The starting design was a 118-residue nanobody set against the IrrE N-terminal-like domain-containing protein of Lentilactobacillus. Its CDR2 lay across a patch of exposed strand residues, while CDR3 ran along a strand edge toward a helix. All structures and changes in binding were computed, and none has been tested by experiment.

Target sequence: MHDLIKNTIKTMIRRYGTADPFVIAEKLNIDVRWVNFGERPFGKTFYDEHAPVVMLNKSLKYKPQRYFTLAHEIGHVVMHADLNGYYTGRLSYGPLELQASEFASGLLALLYVEENGVGPEYRSDLVHAYGYPEE

Starting nanobody: EVQLQASGGGLVQPGGSLRLSCAASGIIFSEYVVSWYRQAPGKQREVVATIFGKDFTNYQDSVEGRFTISRDMAKNTVYLQMNSLKPEDTAVYFCNADSSTPVDVEYWGQGTQVTVSS

Predicted starting complex, target first:
């Protein structure tokens, strides 16, 4: 994980007091909406008059994937803000998607420690708890 | 009293076009996530297109490029422009307005029939 991503995560946790992406979204004034998209996508980020909106698929509402999905979209908001006009709506770009996934992975690993008092032993602990992509 | 009035359905040949309208009273559409759903005989109701805010739209894969959702804020009306219609698009179409917040307020219009047939 890049040092820039690590430092961004540490700064956010220090500032907001938690790694919980639902709490962080509230603190960042991100408008989180639950929308029926059918099967896909799991989530989308766009800017409505410069205000960030994250739409989460209703299908995820009671699934661990809601955590990874929201953390990934927060990654776009916090790391790709200078590009928001360029990526408004539905565009995806491979390196930026990788950065958002690395952000989500780093953040939620710290949430696991926050909630459990210990680090995860296996990737499957994070898959079960927060919906990490399976290998 | 909230009412969503869907209209514009009909019978059309394959390759033809229709424009559906959903006019709202009792709510302001700009405050809601507005979607068109459809239900074919013997199938479950499915989301087809969604609009929110100034520029957000989302489409089911099977209709993307053929259908366009849009709105007229002055008329408090949402439209579905349906081009290159196929027999598979035959269904009853419904409009839906959903707050999509933890206070899950949702309204449905009556359906309008779209039939694509030779």
């Amino acid at each position: 994980m890049h040092d820039l991503i690590k430092n961004t995560i540490k700064t956010m946790i220090r500032r907001y007091g938690t790694a919980d992406p639902f709490v962080i979204a509230e603190k960042l004034n991100i408008d989180v909406r639950w929308v029926n998209f059918g099967e896909r996508p799991f989530g989308k980020t766009f800017y409505d008059e410069h205000a960030p909106v994250v739409m989460l698929n209703k299908s995820l509402k009671y699934k661990p994937q809601r955590y990874f999905t929201l953390a990934h979209e927060i990654g776009h908001v916090v790391m790709h803000a200078d590009l928001n006009g360029y990526y408004t709506g539905r565009l995806s770009y491979g390196p930026l998607e990788l950065q958002a996934s690395e952000f989500a992975s780093g953040l939620l690993a710290l949430l696991y420690v926050e909630e459990n008092g210990v680090g995860p032993e296996y990737r499957s602990d994070l898959v079960h708890a927060y919906g990490y992509p399976e290998e | 009293e909230v009412q969503l009035q869907a209209s514009g359905g009909g019978l059309v040949q394959p390759g033809g076009s229709l424009r559906l309208s959903c006019a709202a009273s009792g709510i302001i559409f700009s405050e809601y996530v507005v979607s068109w759903y459809r239900q074919a005989p013997g199938k479950q109701r499915e989301v087809v297109a969604t609009i929110f805010g100034k520029d957000f739209t989302n489409y089911q894969d099977s209709v993307e490029g053929r259908f366009t959702i849009s709105r007229d804020m002055a008329k408090n009306t949402v439209y579905l422009q349906m081009n290159s219609l196929k027999p598979e698009d035959t269904a009853v179409y419904f409009c839906n307005a959903d707050s999509s917040t933890p206070v899950d307020v949702e309204y449905w219009g009556q359906g309008t029939q779209v039939t694509v047939s030779s």

With both chains numbered sequentially, binder Phe52 and Phe56 together covered target Arg33, Phe37, Lys44, Phe46 and Met55. Binder Ser99 and Ser100 hydrogen-bonded to target Arg33 and Trp34, and binder Asp98 and Asp104 formed salt bridges with target Lys58. Each variant was made from the best design so far, the incumbent, and compared with it.

The CDR3 variant p.Asp98Gly/p.Thr101Ile/p.Asp104Gly was predicted to bind far more weakly than the starting design. It yielded no reliable pose. The aspartates had paired with target Lys58, and Thr101 had rested against target Arg33. Lost charge pairing and a looser loop were plausible causes, but no single substitution could be blamed.

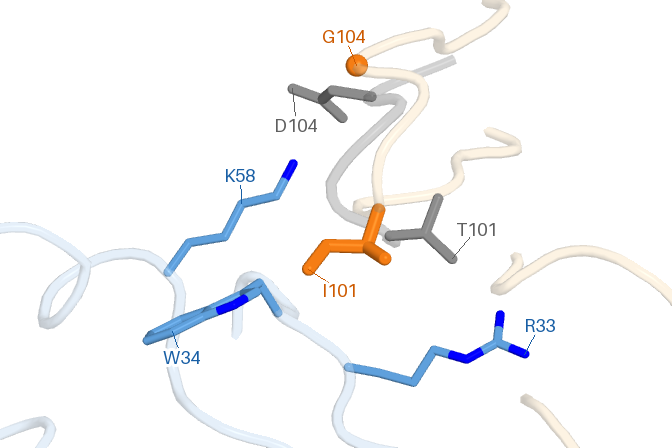
Binder p.Thr101Ile/p.Asp104Gly, overlaid on the earlier pose near target Arg33, Trp34 and Lys58, with old side chains gray, new ones orange and target residues blue. Dashes in these pictures mark polar contacts in a single prediction; a bond that most other predictions lack is treated as absent in the text.

The CDR2 substitution p.Asn58Pro sharply reduced predicted affinity. Asparagine had touched target Phe37 and hydrogen-bonded to target Lys44, whereas the proline variant could not be placed with confidence. Proline lacks the polar amide and constrains the backbone, and either change may have mattered.

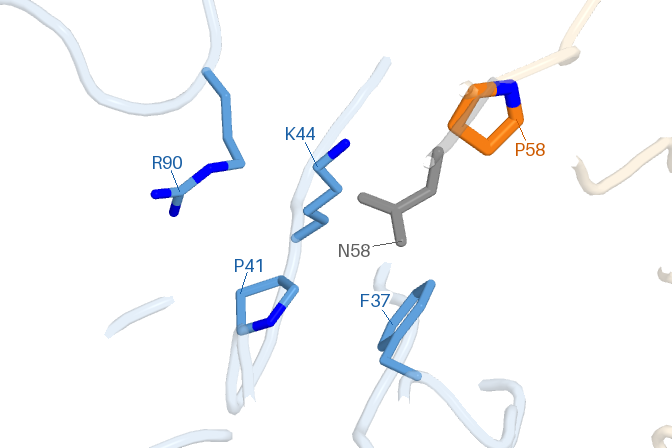
Binder p.Asn58Pro near target Phe37 and Lys44.

In terms of predicted binding, p.Pro102Glu in CDR3 made the binder superior to the incumbent. Proline had made no stable contact, and glutamate only grazed target Lys61. So faint a contact hardly explained the gain, although a negative charge near this lysine-bearing helix probably helped. The substitution was carried forward.

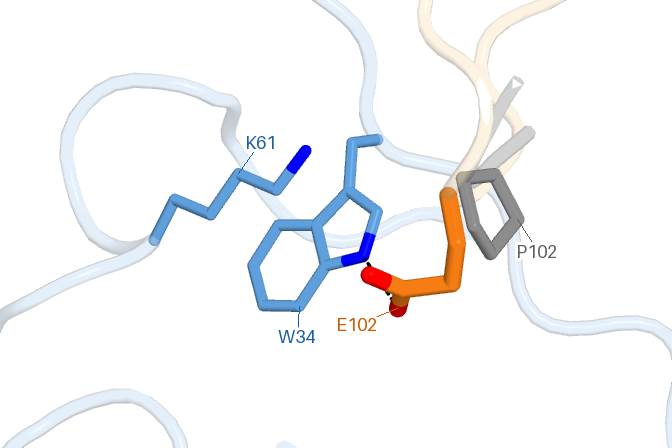
Binder p.Pro102Glu near target Trp34 and Lys61.

The expected effect of p.Thr50Ile, in CDR2, on affinity was beneficial. Threonine had just brushed target Val35 and Asn36, while isoleucine settled against Val35 and Phe37. The larger, nonpolar side chain apparently suited these hydrophobic neighbours, and it joined Glu102 in the incumbent.

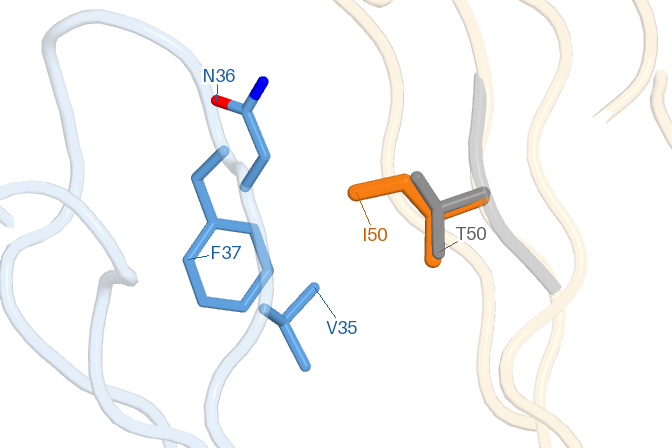
Binder p.Thr50Ile beside target Val35, Asn36 and Phe37.

The CDR3 variant p.Ser100Trp was expected to show much weaker binding than the incumbent. Serine had lain against target Arg33 and hydrogen-bonded to the backbone of target Trp34 through both its main chain and its hydroxyl. No dependable pose emerged with tryptophan, which was probably too bulky for so close an approach to the strand.

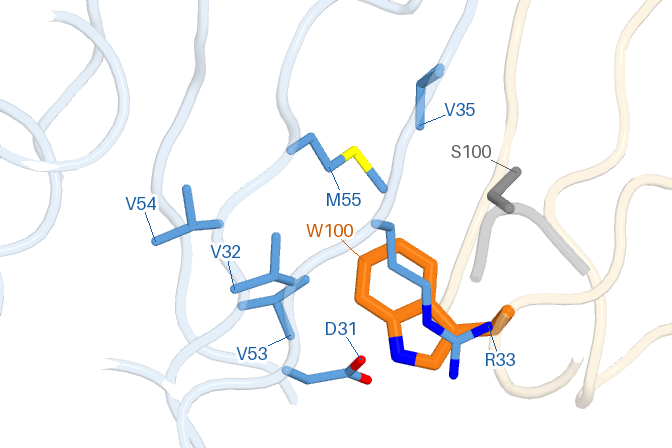
Binder p.Ser100Trp, overlaid on the earlier pose near target Arg33, Val35 and Met55.

The CDR2 substitution p.Phe52Val greatly lowered modelled affinity. Valine kept the contacts with target Phe46 and Met55 but no longer reached Arg33. Binder Lys54 and Ser99 also lost their backbone hydrogen bonds to target Asp48 and Arg33, respectively, and binder Phe56 parted from target Phe37. The ring thus seemed to support the surrounding interface.

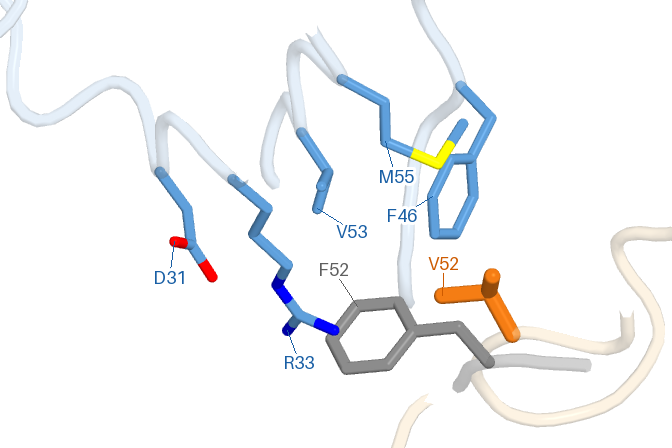
Binder p.Phe52Val among target Arg33, Phe46 and Met55.

For predicted binding, p.Asp98Arg in CDR3 left the binder far inferior to the incumbent. A positive side chain replaced the salt-bridge partner of target Lys58, and no credible pose remained. Together with the earlier variant carrying glycine here, this suggested that the acid itself was important.

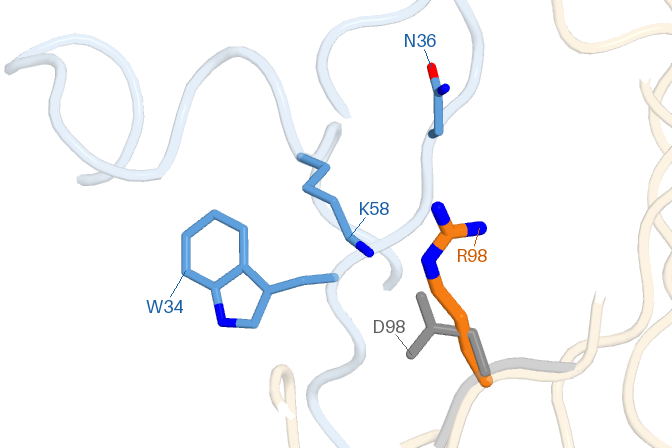
Binder p.Asp98Arg, overlaid on the earlier pose near target Trp34, Asn36 and Lys58.

The computed effect of p.Phe56Val, in CDR2, on affinity was detrimental. Phenylalanine had spanned target Phe37, Lys44, Phe46 and Met55, of which valine retained only Phe46. Binder Thr57 gained a backbone hydrogen bond to target Lys44, but binder Lys54 lost its bond to target Asp48. Valine was presumably too small to cover the patch.

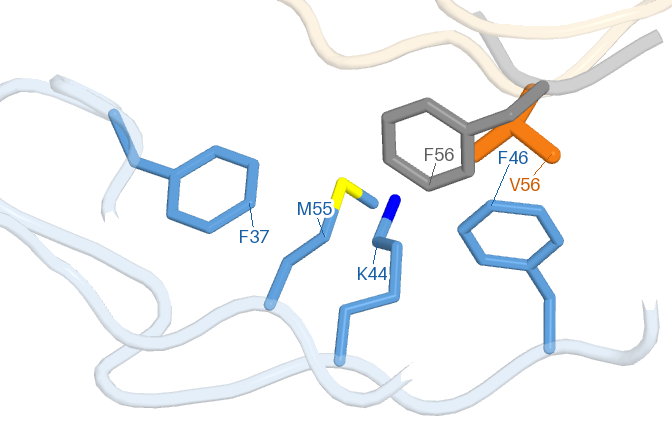
Binder p.Phe56Val facing target Phe37, Lys44, Phe46 and Met55.

The variant p.Val33Phe/p.Ser100Gly/p.Val103Pro was predicted to bind more strongly than the incumbent. In CDR1, valine had touched only target Val35, whereas phenylalanine also reached Arg33 and Met55. Gly100 gave up serine's side-chain contacts but kept the main-chain bond to target Trp34, and position 103 had no lasting contact before or after. Binder Glu102 now formed a salt bridge with target Lys61. Binder Ile50 left target Val35, and binder Phe52 left target Arg33 and Met55, so the new ring appeared to take over their ground. The substitutions were carried forward together, their individual contributions unresolved.

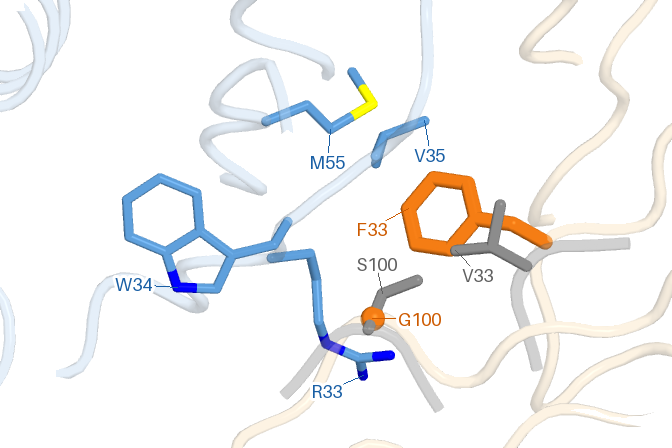
Binder p.Val33Phe/p.Ser100Gly beside target Arg33, Trp34, Val35 and Met55.

The combination p.Gly53Glu/p.Phe56Ile/p.Glu102Asn markedly reduced predicted affinity. Position 53, previously just grazing target Asp48, gained a salt bridge with target Arg33, but the pose shifted. Ile56 touched only target Phe46 and Asp48, and Asn102 offered target Lys61 a hydrogen bond in place of a salt bridge. Binder Phe52 traded target Val53 for Met55, while binder Lys54 and Thr101 lost their contacts. Removing the ring at 56 may have contributed, as the valine variant had suggested.

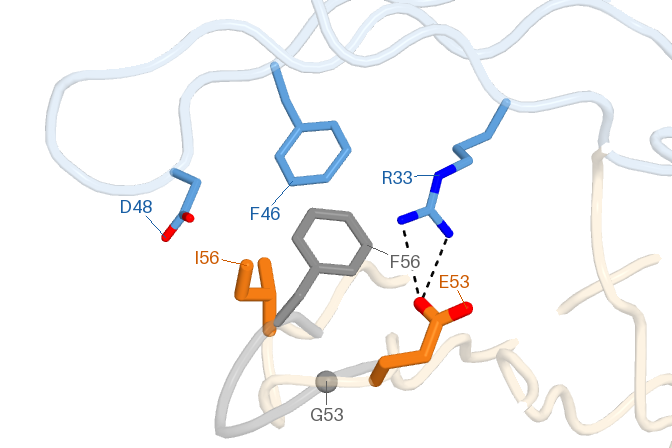
Binder p.Gly53Glu/p.Phe56Ile near target Arg33, Phe46 and Asp48, with the old binder overlaid on the new pose.

In modelled binding, p.Phe56Arg/p.Asn58Ala/p.Ser99Gly made the binder much poorer than the incumbent. No trustworthy pose was obtained. The variant removed the aromatic cover of the patch and the amide bonded to target Lys44, and may have loosened the backbone bonded to target Arg33. These effects could not be separated.

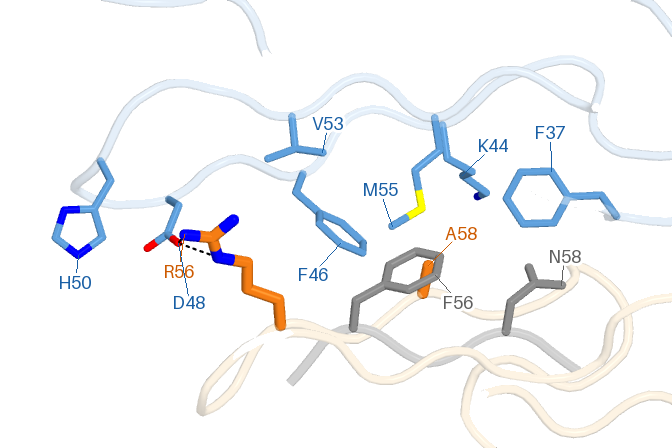
Binder p.Phe56Arg/p.Asn58Ala near target Phe37, Lys44, Phe46 and Met55.

The expected effect of p.Phe52Tyr/p.Ser99Arg/p.Asp104Ser on affinity was negligible. Tyr52 stayed against target Phe46 and exchanged the Val53 contact for a hydrogen bond to target Arg33. Arg99 preserved the backbone bond to Arg33, while Ser104 abandoned target Lys58. Binder Glu102 nestled against target Lys61, and binder Thr101 left Arg33. Gains and losses may have cancelled, and the incumbent was retained.

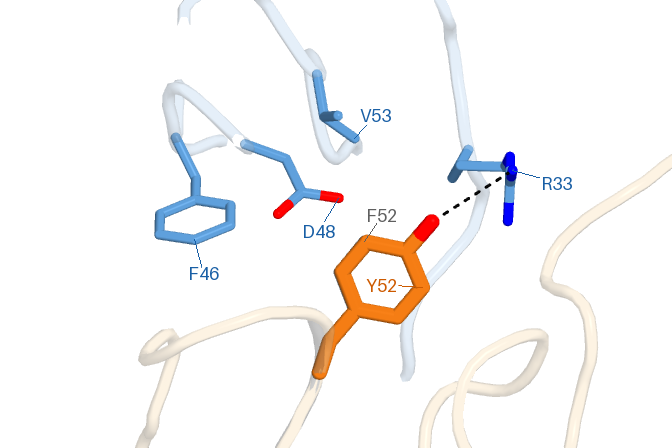
Binder p.Phe52Tyr among target Arg33, Phe46, Asp48 and Val53.

The p.Phe52Leu variant was predicted to bind far less well than the incumbent. Phenylalanine had rested on target Phe46 and Val53, but leucine scarcely reached Phe46, and the bond from binder Lys54 to target Asp48 disappeared. Taken with valine and tyrosine, this implied a need for an aromatic ring rather than hydrophobicity alone.

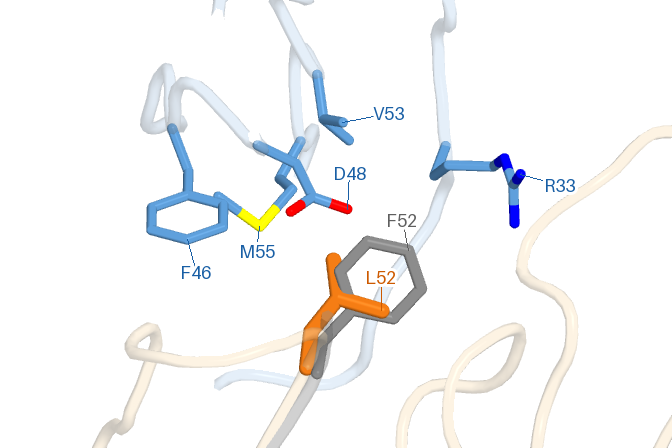
Binder p.Phe52Leu near target Phe46, Asp48 and Val53.

The p.Ser99Glu substitution was neutral with respect to predicted affinity. The hydrogen bond to target Arg33 persisted, and its use of the binder's backbone probably explained the tolerance of either charge here. Binder Glu106 gained a salt bridge with target Lys58, and binder Glu102 lay against target Lys61, without net benefit. Serine was kept.

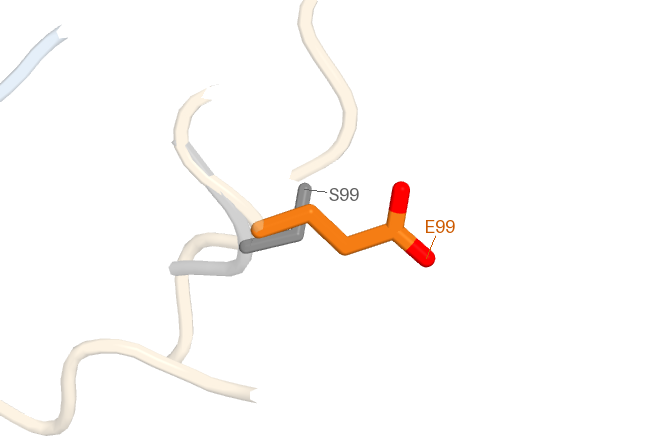
Binder p.Ser99Glu, with no target residue close enough to be drawn.

In terms of predicted binding, p.Lys54Ala in CDR2 made the binder far inferior to the incumbent. No convincing pose was found. Lysine had bonded to target Asp48 through its backbone, which alanine also possesses, so the contacts did not explain the result. Attraction to the acidic target residues Asp48 and Glu49 remained a possibility.

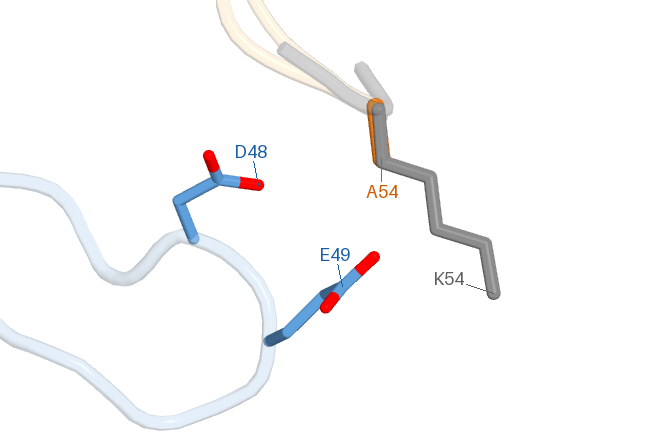
Binder p.Lys54Ala near target Asp48 and Glu49.

The best design overall therefore carried p.Val33Phe/p.Thr50Ile/p.Ser100Gly/p.Pro102Glu/p.Val103Pro. Its interface was modelled with confidence, and it was predicted to bind far better than the starting design.

Final nanobody: EVQLQASGGGLVQPGGSLRLSCAASGIIFSEYFVSWYRQAPGKQREVVAIIFGKDFTNYQDSVEGRFTISRDMAKNTVYLQMNSLKPEDTAVYFCNADSGTEPDVEYWGQGTQVTVSS

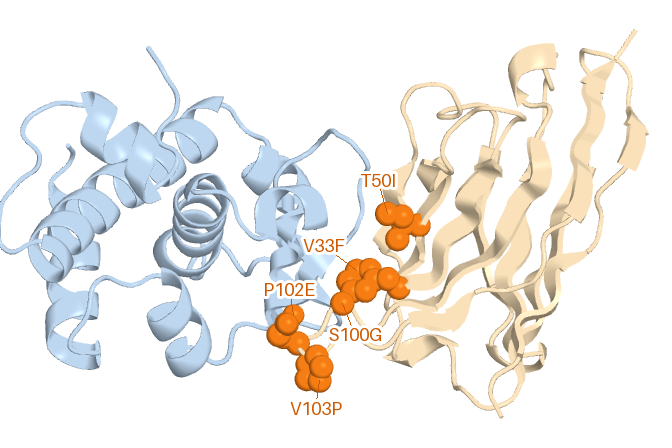
The final complex, with the target pale blue, the binder pale orange and side chains differing from the start shown as orange spheres.

For this target, the predictions favoured nonpolar cover of the patch formed by its Val35, Phe37, Phe46, Val53 and Met55. In the binder, this meant aromatic rings at 52 and 56 and isoleucine at 50, with phenylalanine at 33 supported only in combination. They also favoured acids at binder positions 98 and 102, facing target Lys58 and Lys61, a small residue at 100 to pair with the backbone of target Trp34, and retention of binder Lys54 and Asn58. Position 99 tolerated varied side chains, and Asp104 appeared replaceable in one combination. The changes to avoid were aliphatic replacements at 52 or 56, bulk at 100, positive charge at 98, proline at 58 and truncation of Lys54.